The target is a eukaryotic cyclin-dependent kinase regulatory subunit, a small protein that associates with the kinases driving the cell cycle.

Target sequence: MGQIQYSEKYFDDTFEYRHVVLPPEVAKLLPKNRLLAETEWRAIGVQQSRGWVHYAIHRPEPHIMLFRRPLNYQQNQENQAQAHQTLLAK

The binder is a helical miniprotein of 88 residues, starting from this sequence: MSEEDEEALEELLITLRVYLYRSPEKRRRRGDPELERIVADVIDFYNRYRSELSEEVVRRVRRILERARERARRRGETIESLDRFLFQ

This is the structural model for those sequences.
């Protein structure tokens, strides 16, 4: 039937953003007026990389989930992994 | 700005972001009066509260309005109030 639709990413000076449009069948599973934790939105079928936070509710169209994460999240994760490996080599 | 005013700005920006990045196939008609109204609301808020907006917020508002203009231009459309705001 309907598929979950993932927007392209968009940015400001602080965050990168994405919104996800749920088909009606999945949207019925959303709790009203409550933000979902990562495990919860993965359980309803949203598939995306780590770090995304369900940060706001779009009240006119609540089936559209709003996500953001810090700018350069993936690069920062790579930098932390490299630093961790360096410390362990001591 | 009051907490209520900050929330109102955030809801306007969310409305514009969602409108800009949902599927293009949902709009088949020539012109986009809903986009024009959303843009006008953002511009009106910006102009009303300009002296109370931080530089970061000013940049956020201008950036999303630039994206709104770019989206309209890719569809061969012009929003005159937006062009006036961005390029005066």
């Amino acid at each position: 039937m309907g598929q979950i639709q993932y927007s392209e990413k968009y940015f400001d000076d602080t965050f990168e953003y994405r919104h996800v449009v749920l088909p009606p069948e999945v949207a019925k599973l959303l709790p009203k007026n409550r933000l979902l934790a990562e495990t919860e939105w993965r359980a309803i079928g949203v598939q995306q990389s780590r770090g995304w936070v369900h940060y706001a509710i779009h009240r006119p169209e609540p089936h559209i989930m709003l996500f953001r994460r810090p700018l350069n999240y993936q690069q920062n994760q790579e930098n932390q992994a490299q630093a961790h490996q360096t410390l362990l080599a001591k | 700005m009051s907490e209520e005013d900050e929330e109102a700005l955030e809801e306007l920006l969310i409305t514009l972001r969602v409108y800009l990045y949902r599927s293009p196939e949902k709009r088949r008609r020539r012109g986009d009066p809903e986009l024009e109204r959303i843009v006008a609301d953002v511009i009106d808020f910006y102009n009303r509260y300009r002296s109370e907006l931080s530089e970061e917020v000013v940049r956020r508002v201008r950036r999303i309005l630039e994206r709104a203009r770019e989206r309209a231009r890719r569809r061969g459309e012009t929003i005159e109030s937006l062009d006036r705001f961005l390029f005066q």

The site on the target is a patch of beta sheet carrying Tyr17, His19, Ile64 and Leu66, bordered by loops. One loop runs from Ser7 to Asp13 and mixes the aromatic Tyr10 and Phe11 with the acidic Glu8, Asp12 and Asp13. Another supplies His58, Pro60 and Glu61.

In the starting design, the binder's helix 1 lies against the sheet and its bordering loops, while Arg60 and Arg63 on helix 3 form salt bridges with the target's Asp12 and Asp13. Each step makes one or two swaps in the current lead, the best design so far, and is compared with it. All structures and binding outcomes here come from prediction, not measurement.

## Step 1: Y21F + R67K

On helix 1, the binder's Tyr21 rests against the target's Glu8, Tyr10 and His19, while Arg67 on helix 3 only grazes Tyr10 and Phe11. With phenylalanine and lysine in their places, the design comes out behind in the prediction. It cannot be placed reliably on the target, so no contacts explain the loss, and either swap could be responsible.

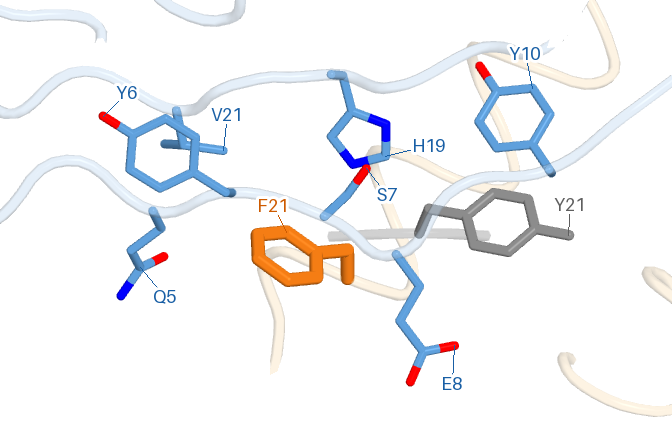
Y21F near the target's Glu8, Tyr10 and His19, with the old side chain gray, the new one orange and target residues blue. Throughout, dashed lines are the polar contacts of just the one model drawn; the text goes by what most predictions agree on, which may be fewer bonds.

## Step 2: R17Y + V18E

Both swaps lie on helix 1, where Arg17 leans on the target's Tyr10 and Val18 sits against its His58 and Ile64. Predicted binding is reduced, and the binder's position becomes uncertain. A carboxylate beside the nonpolar Ile64 is a plausible cause, although this pair cannot separate it from the new tyrosine.

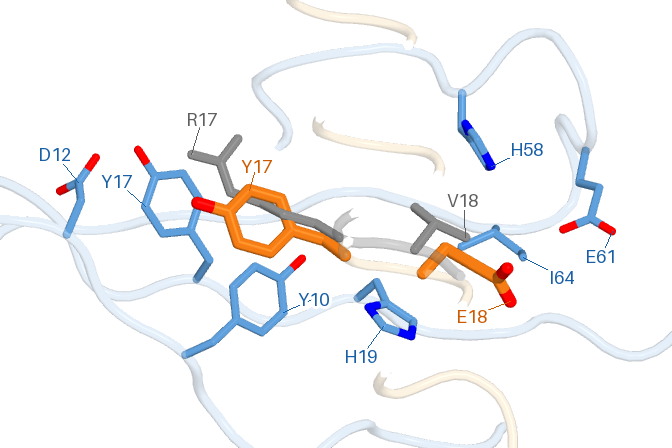
R17Y and V18E with the target's Tyr10, His58 and Ile64.

## Step 3: Y21R + S23A

Arginine replaces the binder ring that touches the target's Glu8, Tyr10 and His19, and alanine replaces Ser23, a loop residue in faint contact with the target's Gln5. This variant is predicted to bind worse. No dependable arrangement emerges, so nothing shows that the arginine pairs with Glu8, as their charges might suggest.

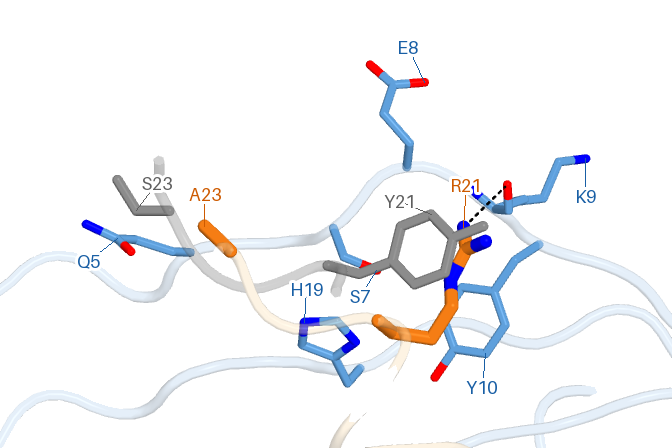
Y21R and S23A with the target's Gln5, Glu8 and Tyr10.

## Step 4: E11D + Y21I

The binder's Glu11, on helix 1 and just brushing the target's Arg59, is shortened to aspartate. Tyr21 becomes isoleucine, putting a branched aliphatic group where the ring met the target's Glu8, Tyr10 and His19. Together the swaps are predicted to impair binding. The complex is too uncertain to show why, or which swap matters.

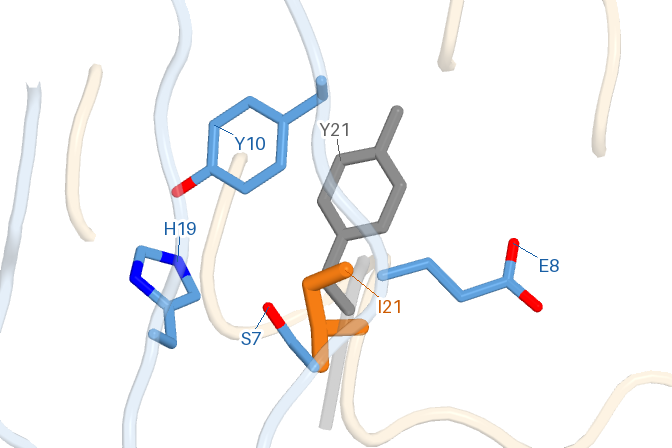
Y21I beside the target's Ser7, Glu8, Tyr10 and His19.

## Step 5: V18E

Here the binder's Val18, which contacts the target's His58 and Ile64, becomes glutamate with no accompanying swap. The modelled interface deteriorates, leaving no well-defined binding mode. This swap is therefore harmful even without the tyrosine of step 2. The likely reason is that a charged group must shed water to sit against Ile64, and the target's nearby Glu61 may repel it too.

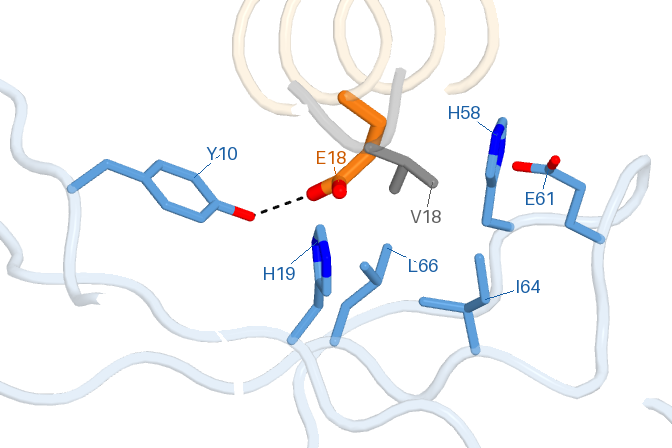
V18E among the target's His58, Glu61, Ile64 and Leu66.

## Step 6: E11V + R63K

The binder's Glu11 has only its glancing contact with the target's Arg59, whereas Arg63 makes a salt bridge to Asp13. With valine and lysine substituted, predicted binding is essentially unchanged, and neither swap is kept.

Val11 settles against the target's His58 and Pro60, but Lys63 loses the salt bridge and merely skims Phe11. The binder's Val18 also loses contact with His58. The gains and losses may simply cancel.

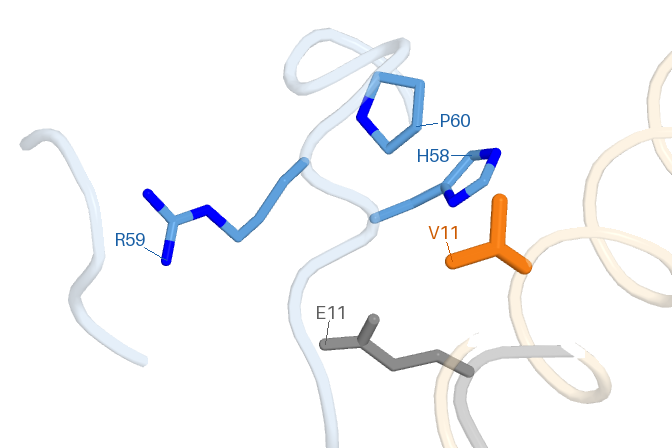
E11V beside the target's His58, Arg59 and Pro60.

## Step 7: Y21F + R67P

Phenylalanine again replaces the binder's Tyr21 next to the target's Glu8, Tyr10 and His19. This time Arg67, lightly touching the target's Tyr10 and Phe11, becomes proline. The variant comes out about level in the prediction, so the starting design remains the current lead.

Its placement on the target is unreliable, however, and contacts cannot explain the difference from step 1. Proline usually disrupts a helix, and this tie is weak evidence that it is tolerated.

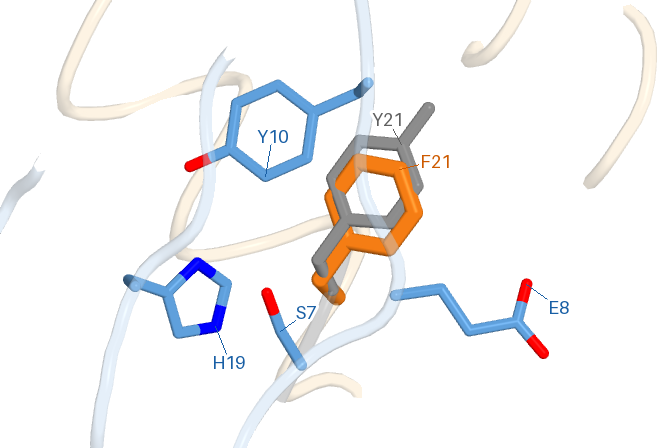
Y21F with the target's Ser7, Glu8, Tyr10 and His19.

## Step 8: R17M + R67Q

Two binder arginines become neutral residues: Arg17, which lies against the target's Tyr10, and Arg67, which scarcely reaches Tyr10 and Phe11. Predicted binding is improved, and this design becomes the current lead.

Met17 keeps the contact with Tyr10, and Gln67 forms a hydrogen bond to the backbone of the target's Phe11. Methionine's flexible, nonpolar side chain suits an aromatic ring, while glutamine's amide is a natural partner for exposed backbone. Either or both may account for the gain.

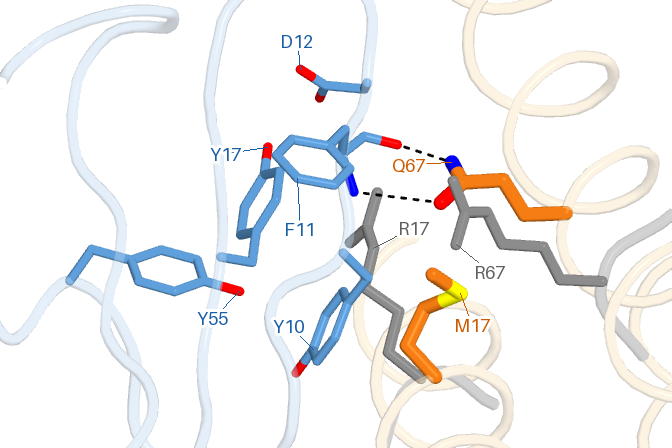
R17M and R67Q around the target's Tyr10 and Phe11.

## Step 9: Y21H + A72L

In the current lead, Tyr21 touches the target's Glu8 and Tyr10, and Ala72 on helix 3 has no lasting target contact. Changing them to histidine and leucine is predicted to impair binding. His21 retains only Tyr10, and Leu72 stays out of the interface. The smaller ring may fit less well, or the leucine may disturb the binder's own packing.

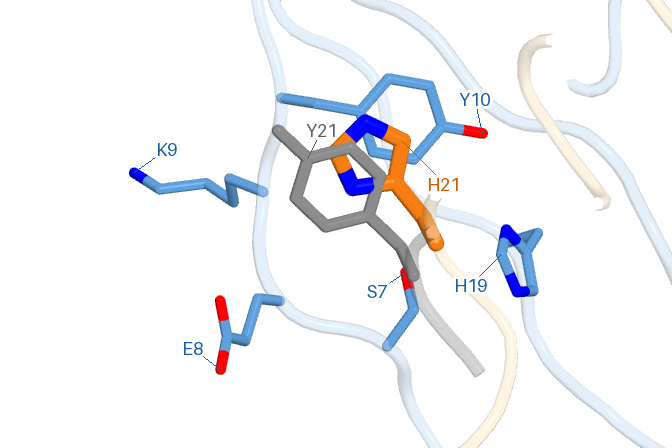
Y21H near the target's Glu8, Tyr10 and His19.

## Step 10: Y21E + E56S

The binder's Tyr21, still against the target's Glu8 and Tyr10, becomes glutamate. Glu56, on helix 3 with no regular partner on the target, becomes serine. The design comes out far ahead in the prediction, and both swaps are carried forward.

Glu21 now lies against the target's Ser7, while Ser56 makes no steady contact. Helix 3 engages more closely: the binder's Arg60 packs against Asp12, its Gln67 against Tyr10, and its Arg71 hydrogen-bonds to the backbone of Lys9. The swaps may let the binder seat differently along this target loop, but neither can be credited alone. Nor do the contacts explain why glutamate should suit position 21 when the other replacements brought no gain.

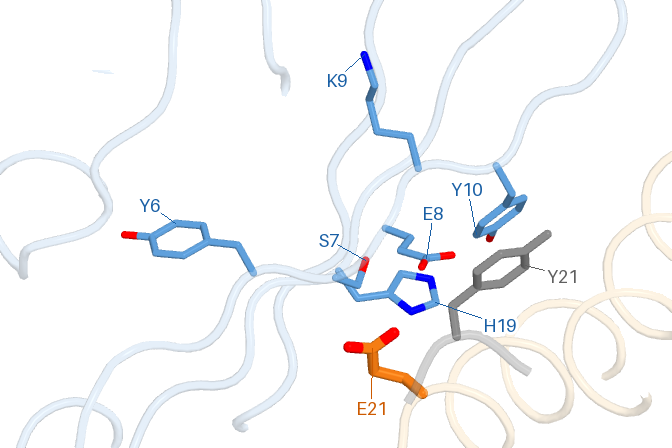
Y21E beside the target's Ser7, Glu8, Lys9 and Tyr10.

## Step 11: E11K

This swap reverses the charge of the binder's Glu11, which skirts the target loop from Ile57 to Pro60. Predicted binding stays about the same, and the current lead keeps glutamate. Lys11 finds no steady partner, and the salt bridge from the binder's Arg71 to the target's Glu8 disappears. Neither that bridge nor the charge at position 11 seems decisive.

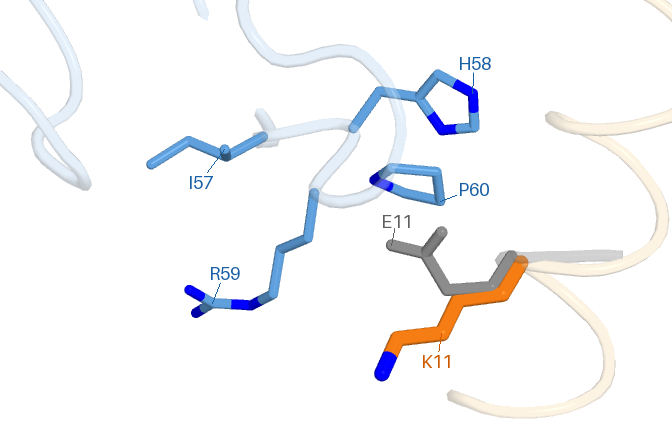
E11K alongside the target's Ile57, His58, Arg59 and Pro60.

## Step 12: Q67H + R71Q

Both binder residues hold the same target loop. Gln67 nestles against Tyr10 and Phe11 and bonds to the Phe11 backbone, while Arg71 pairs with Glu8 and bonds to the Lys9 backbone. With histidine and glutamine in their places, the modelled interface deteriorates sharply.

His67 hardly reaches Tyr10, Gln71 has no stable contact, and the binder's Arg74 loses its own salt bridge to Glu8. A new hydrogen bond from the binder's Glu11 to the target's Arg59 backbone does not compensate. The loosened grip of helix 3 is the probable cause.

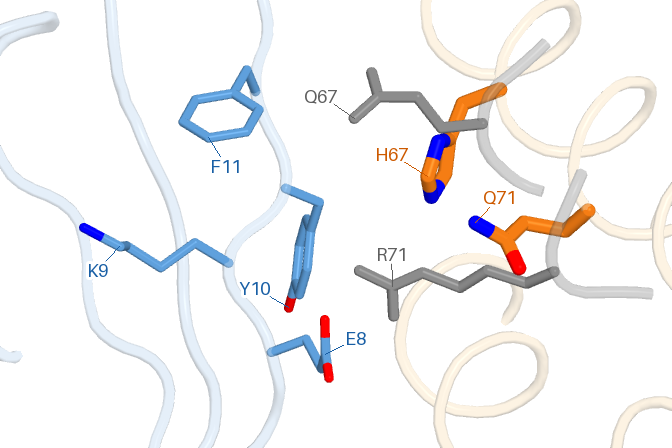
Q67H and R71Q with the target's Glu8, Lys9, Tyr10 and Phe11.

## Step 13: Q67R + E70R

The binder's Gln67, partner of the target's Tyr10 and Phe11, reverts to arginine. Glu70, a turn further along helix 3 and without a steady target contact, also becomes arginine. The variant is predicted to bind far worse and has no trustworthy placement. Losing the glutamine's backbone hydrogen bond is a reasonable explanation, though crowding more positive charge onto this helix could contribute.

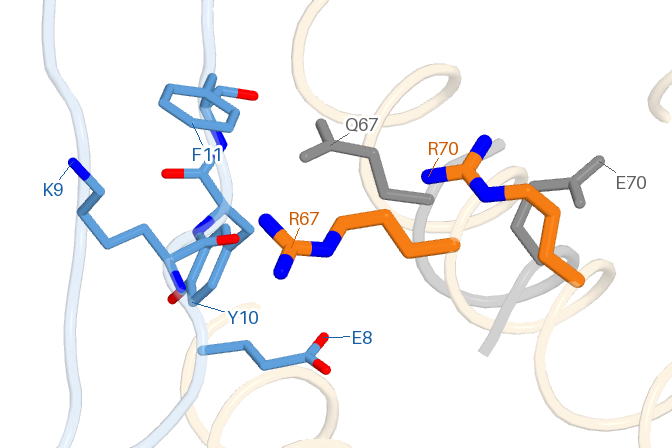
Q67R and E70R, laid onto the earlier design's pose, near the target's Glu8, Lys9, Tyr10 and Phe11.

## Step 14: I64V + R74V

On helix 3, the binder's Ile64 presses against the target's Tyr10, and Arg74 forms a salt bridge with Glu8. When both become valine, predicted binding is greatly reduced. The new contacts cannot be read with confidence. Valine offers less surface to the ring and cannot form a salt bridge, and it also favors helices less than arginine does, so several effects may be at work.

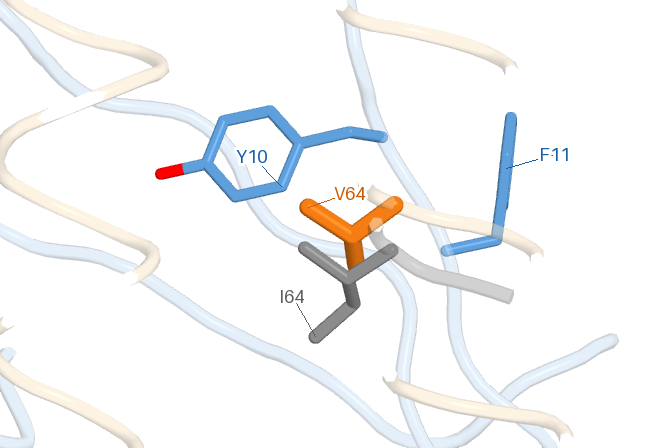
I64V next to the target's Tyr10 and Phe11.

## Step 15: Q67D

Aspartate alone replaces the binder's Gln67, which contacts the target's Tyr10 and Phe11 and bonds to the Phe11 backbone. The design comes out far behind in the prediction, with no reliable binding mode.

This single swap shows that position 67 matters in its own right. Aspartate is shorter, cannot donate a side-chain hydrogen bond, and brings negative charge toward an acidic loop. Taken with the histidine and arginine variants, it suggests that glutamine's particular reach and neutral amide fit this spot.

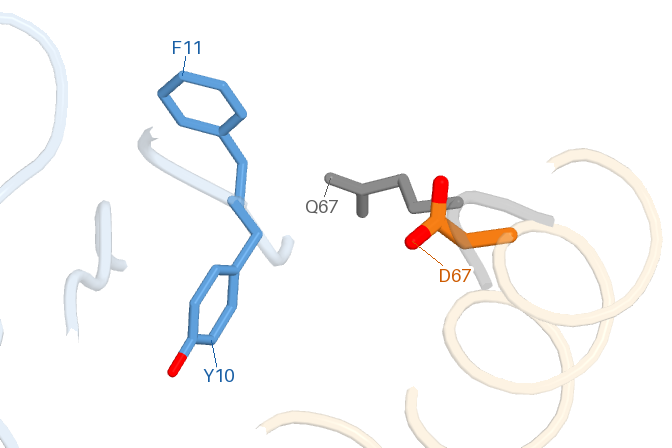
Q67D facing the target's Tyr10 and Phe11.

## Step 16: V18I

The binder's Val18, which in the current lead sits among the target's His19, His58 and Ile64, grows by one carbon to isoleucine. The swap is predicted to improve binding and joins the current lead.

Ile18 touches the same residues, so it probably fills the space between them more fully while keeping the nonpolar character that glutamate lacked in step 5. The gain comes even though the binder's Glu21 now lies close to the like-charged Glu8 of the target.

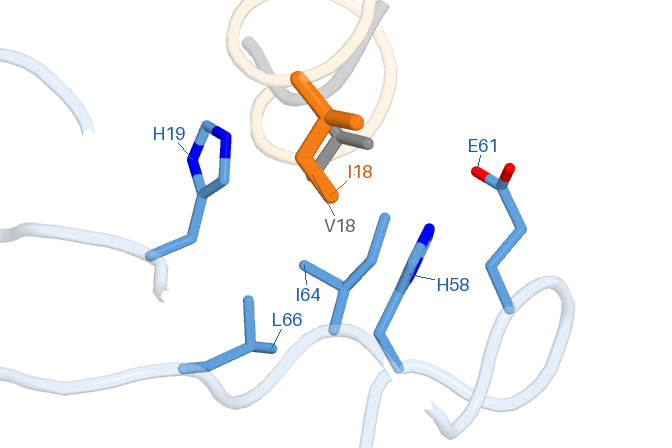
V18I among the target's His19, His58 and Ile64.

## Step 17: E21H + V57S

Histidine replaces the binder's Glu21, which touches the target's Ser7 and His19 and sits near Glu8. Serine replaces Val57, a helix 3 residue outside the interface. Predicted binding is sharply reduced.

His21 contacts the target's Ser7, Glu8, Tyr10 and His19, and the binder's Glu10 gains a hydrogen bond to Tyr55. On helix 3, however, Ile64 leaves the target's Tyr10 and Arg71 loses its bond to the Lys9 backbone. Richer local contact may come at the expense of helix 3, or the serine may weaken that helix directly.

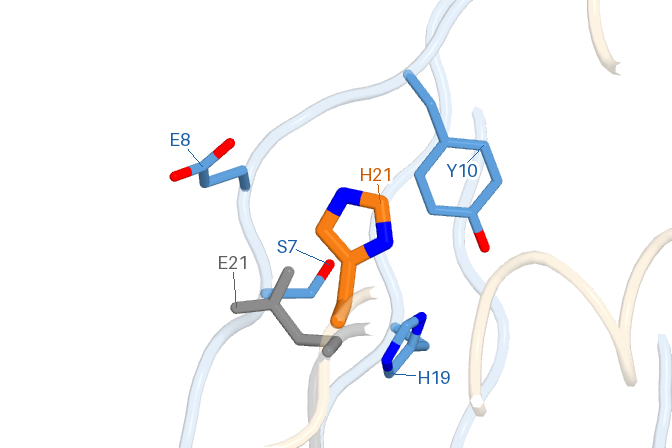
E21H with the target's Ser7, Glu8, Tyr10 and His19.

## Step 18: E21H + P33A

The binder's Glu21, beside the target's Ser7, Glu8 and His19, again becomes histidine. Its companion is now alanine in place of Pro33, on helix 2 with no sustained target contact. This variant is predicted to bind much worse.

His21 touches only the target's Tyr10. The binder's Ile18 gains contact with Leu66, but its Ile64 and Gln67 both lose Tyr10, and its Arg60 loses a hydrogen bond to Tyr17. Two large losses with different companions point to E21H as the likely cause, although it is never tested alone.

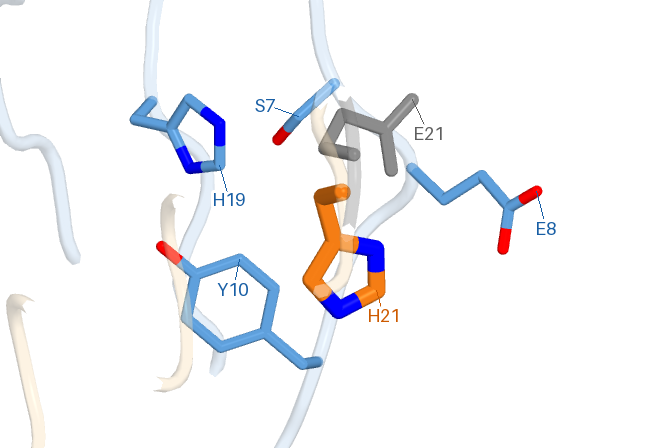
E21H near the target's Ser7, Glu8, Tyr10 and His19.

## The resulting design

The best design overall is the one from step 16, carrying R17M + V18I + Y21E + E56S + R67Q. It is predicted to bind far better than the starting design, and its interface is modelled with confidence.

Final sequence: MSEEDEEALEELLITLMIYLERSPEKRRRRGDPELERIVADVIDFYNRYRSELSESVVRRVRRILEQARERARRRGETIESLDRFLFQ

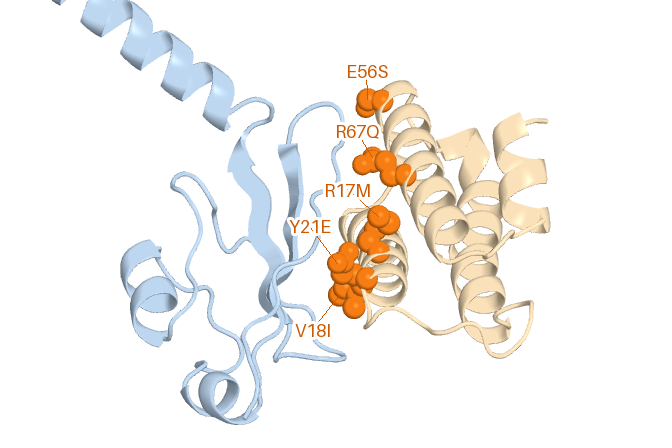
The whole final complex, with the target pale blue, the binder pale orange and the side chains that differ from the start as orange spheres.

## What this target wants from a binder

On helix 1, the predictions favor a nonpolar face: Ile14 against the target's His58 and Leu66, Met17 against its Tyr10, and Ile18 against its His19, His58 and Ile64. Position 18 has the cleanest evidence, with isoleucine preferred to valine and valine to glutamate. Glutamate is favored at binder position 21 despite the target's nearby Glu8, though that rests on paired swaps. Position 11 appears tolerant.

On helix 3, they favor a close hold on the target loop around Tyr10. The binder's Gln67 and Arg71 hydrogen-bond to its backbone, and the binder's nonpolar Ile64 meets Tyr10 itself. Around these, binder arginines pair with target acids: Arg59 and Arg63 with Asp13, Arg60 with Asp12, Arg74 with Glu8 and, just beyond helix 1, Arg22 with Glu61.

The predictions argue against an acid at binder position 18 or 67, histidine at 21, and trimming positions 64 and 74 together to valine. More broadly, they disfavor swaps that loosen helix 3 from the Tyr10 loop, even when new contacts appear elsewhere.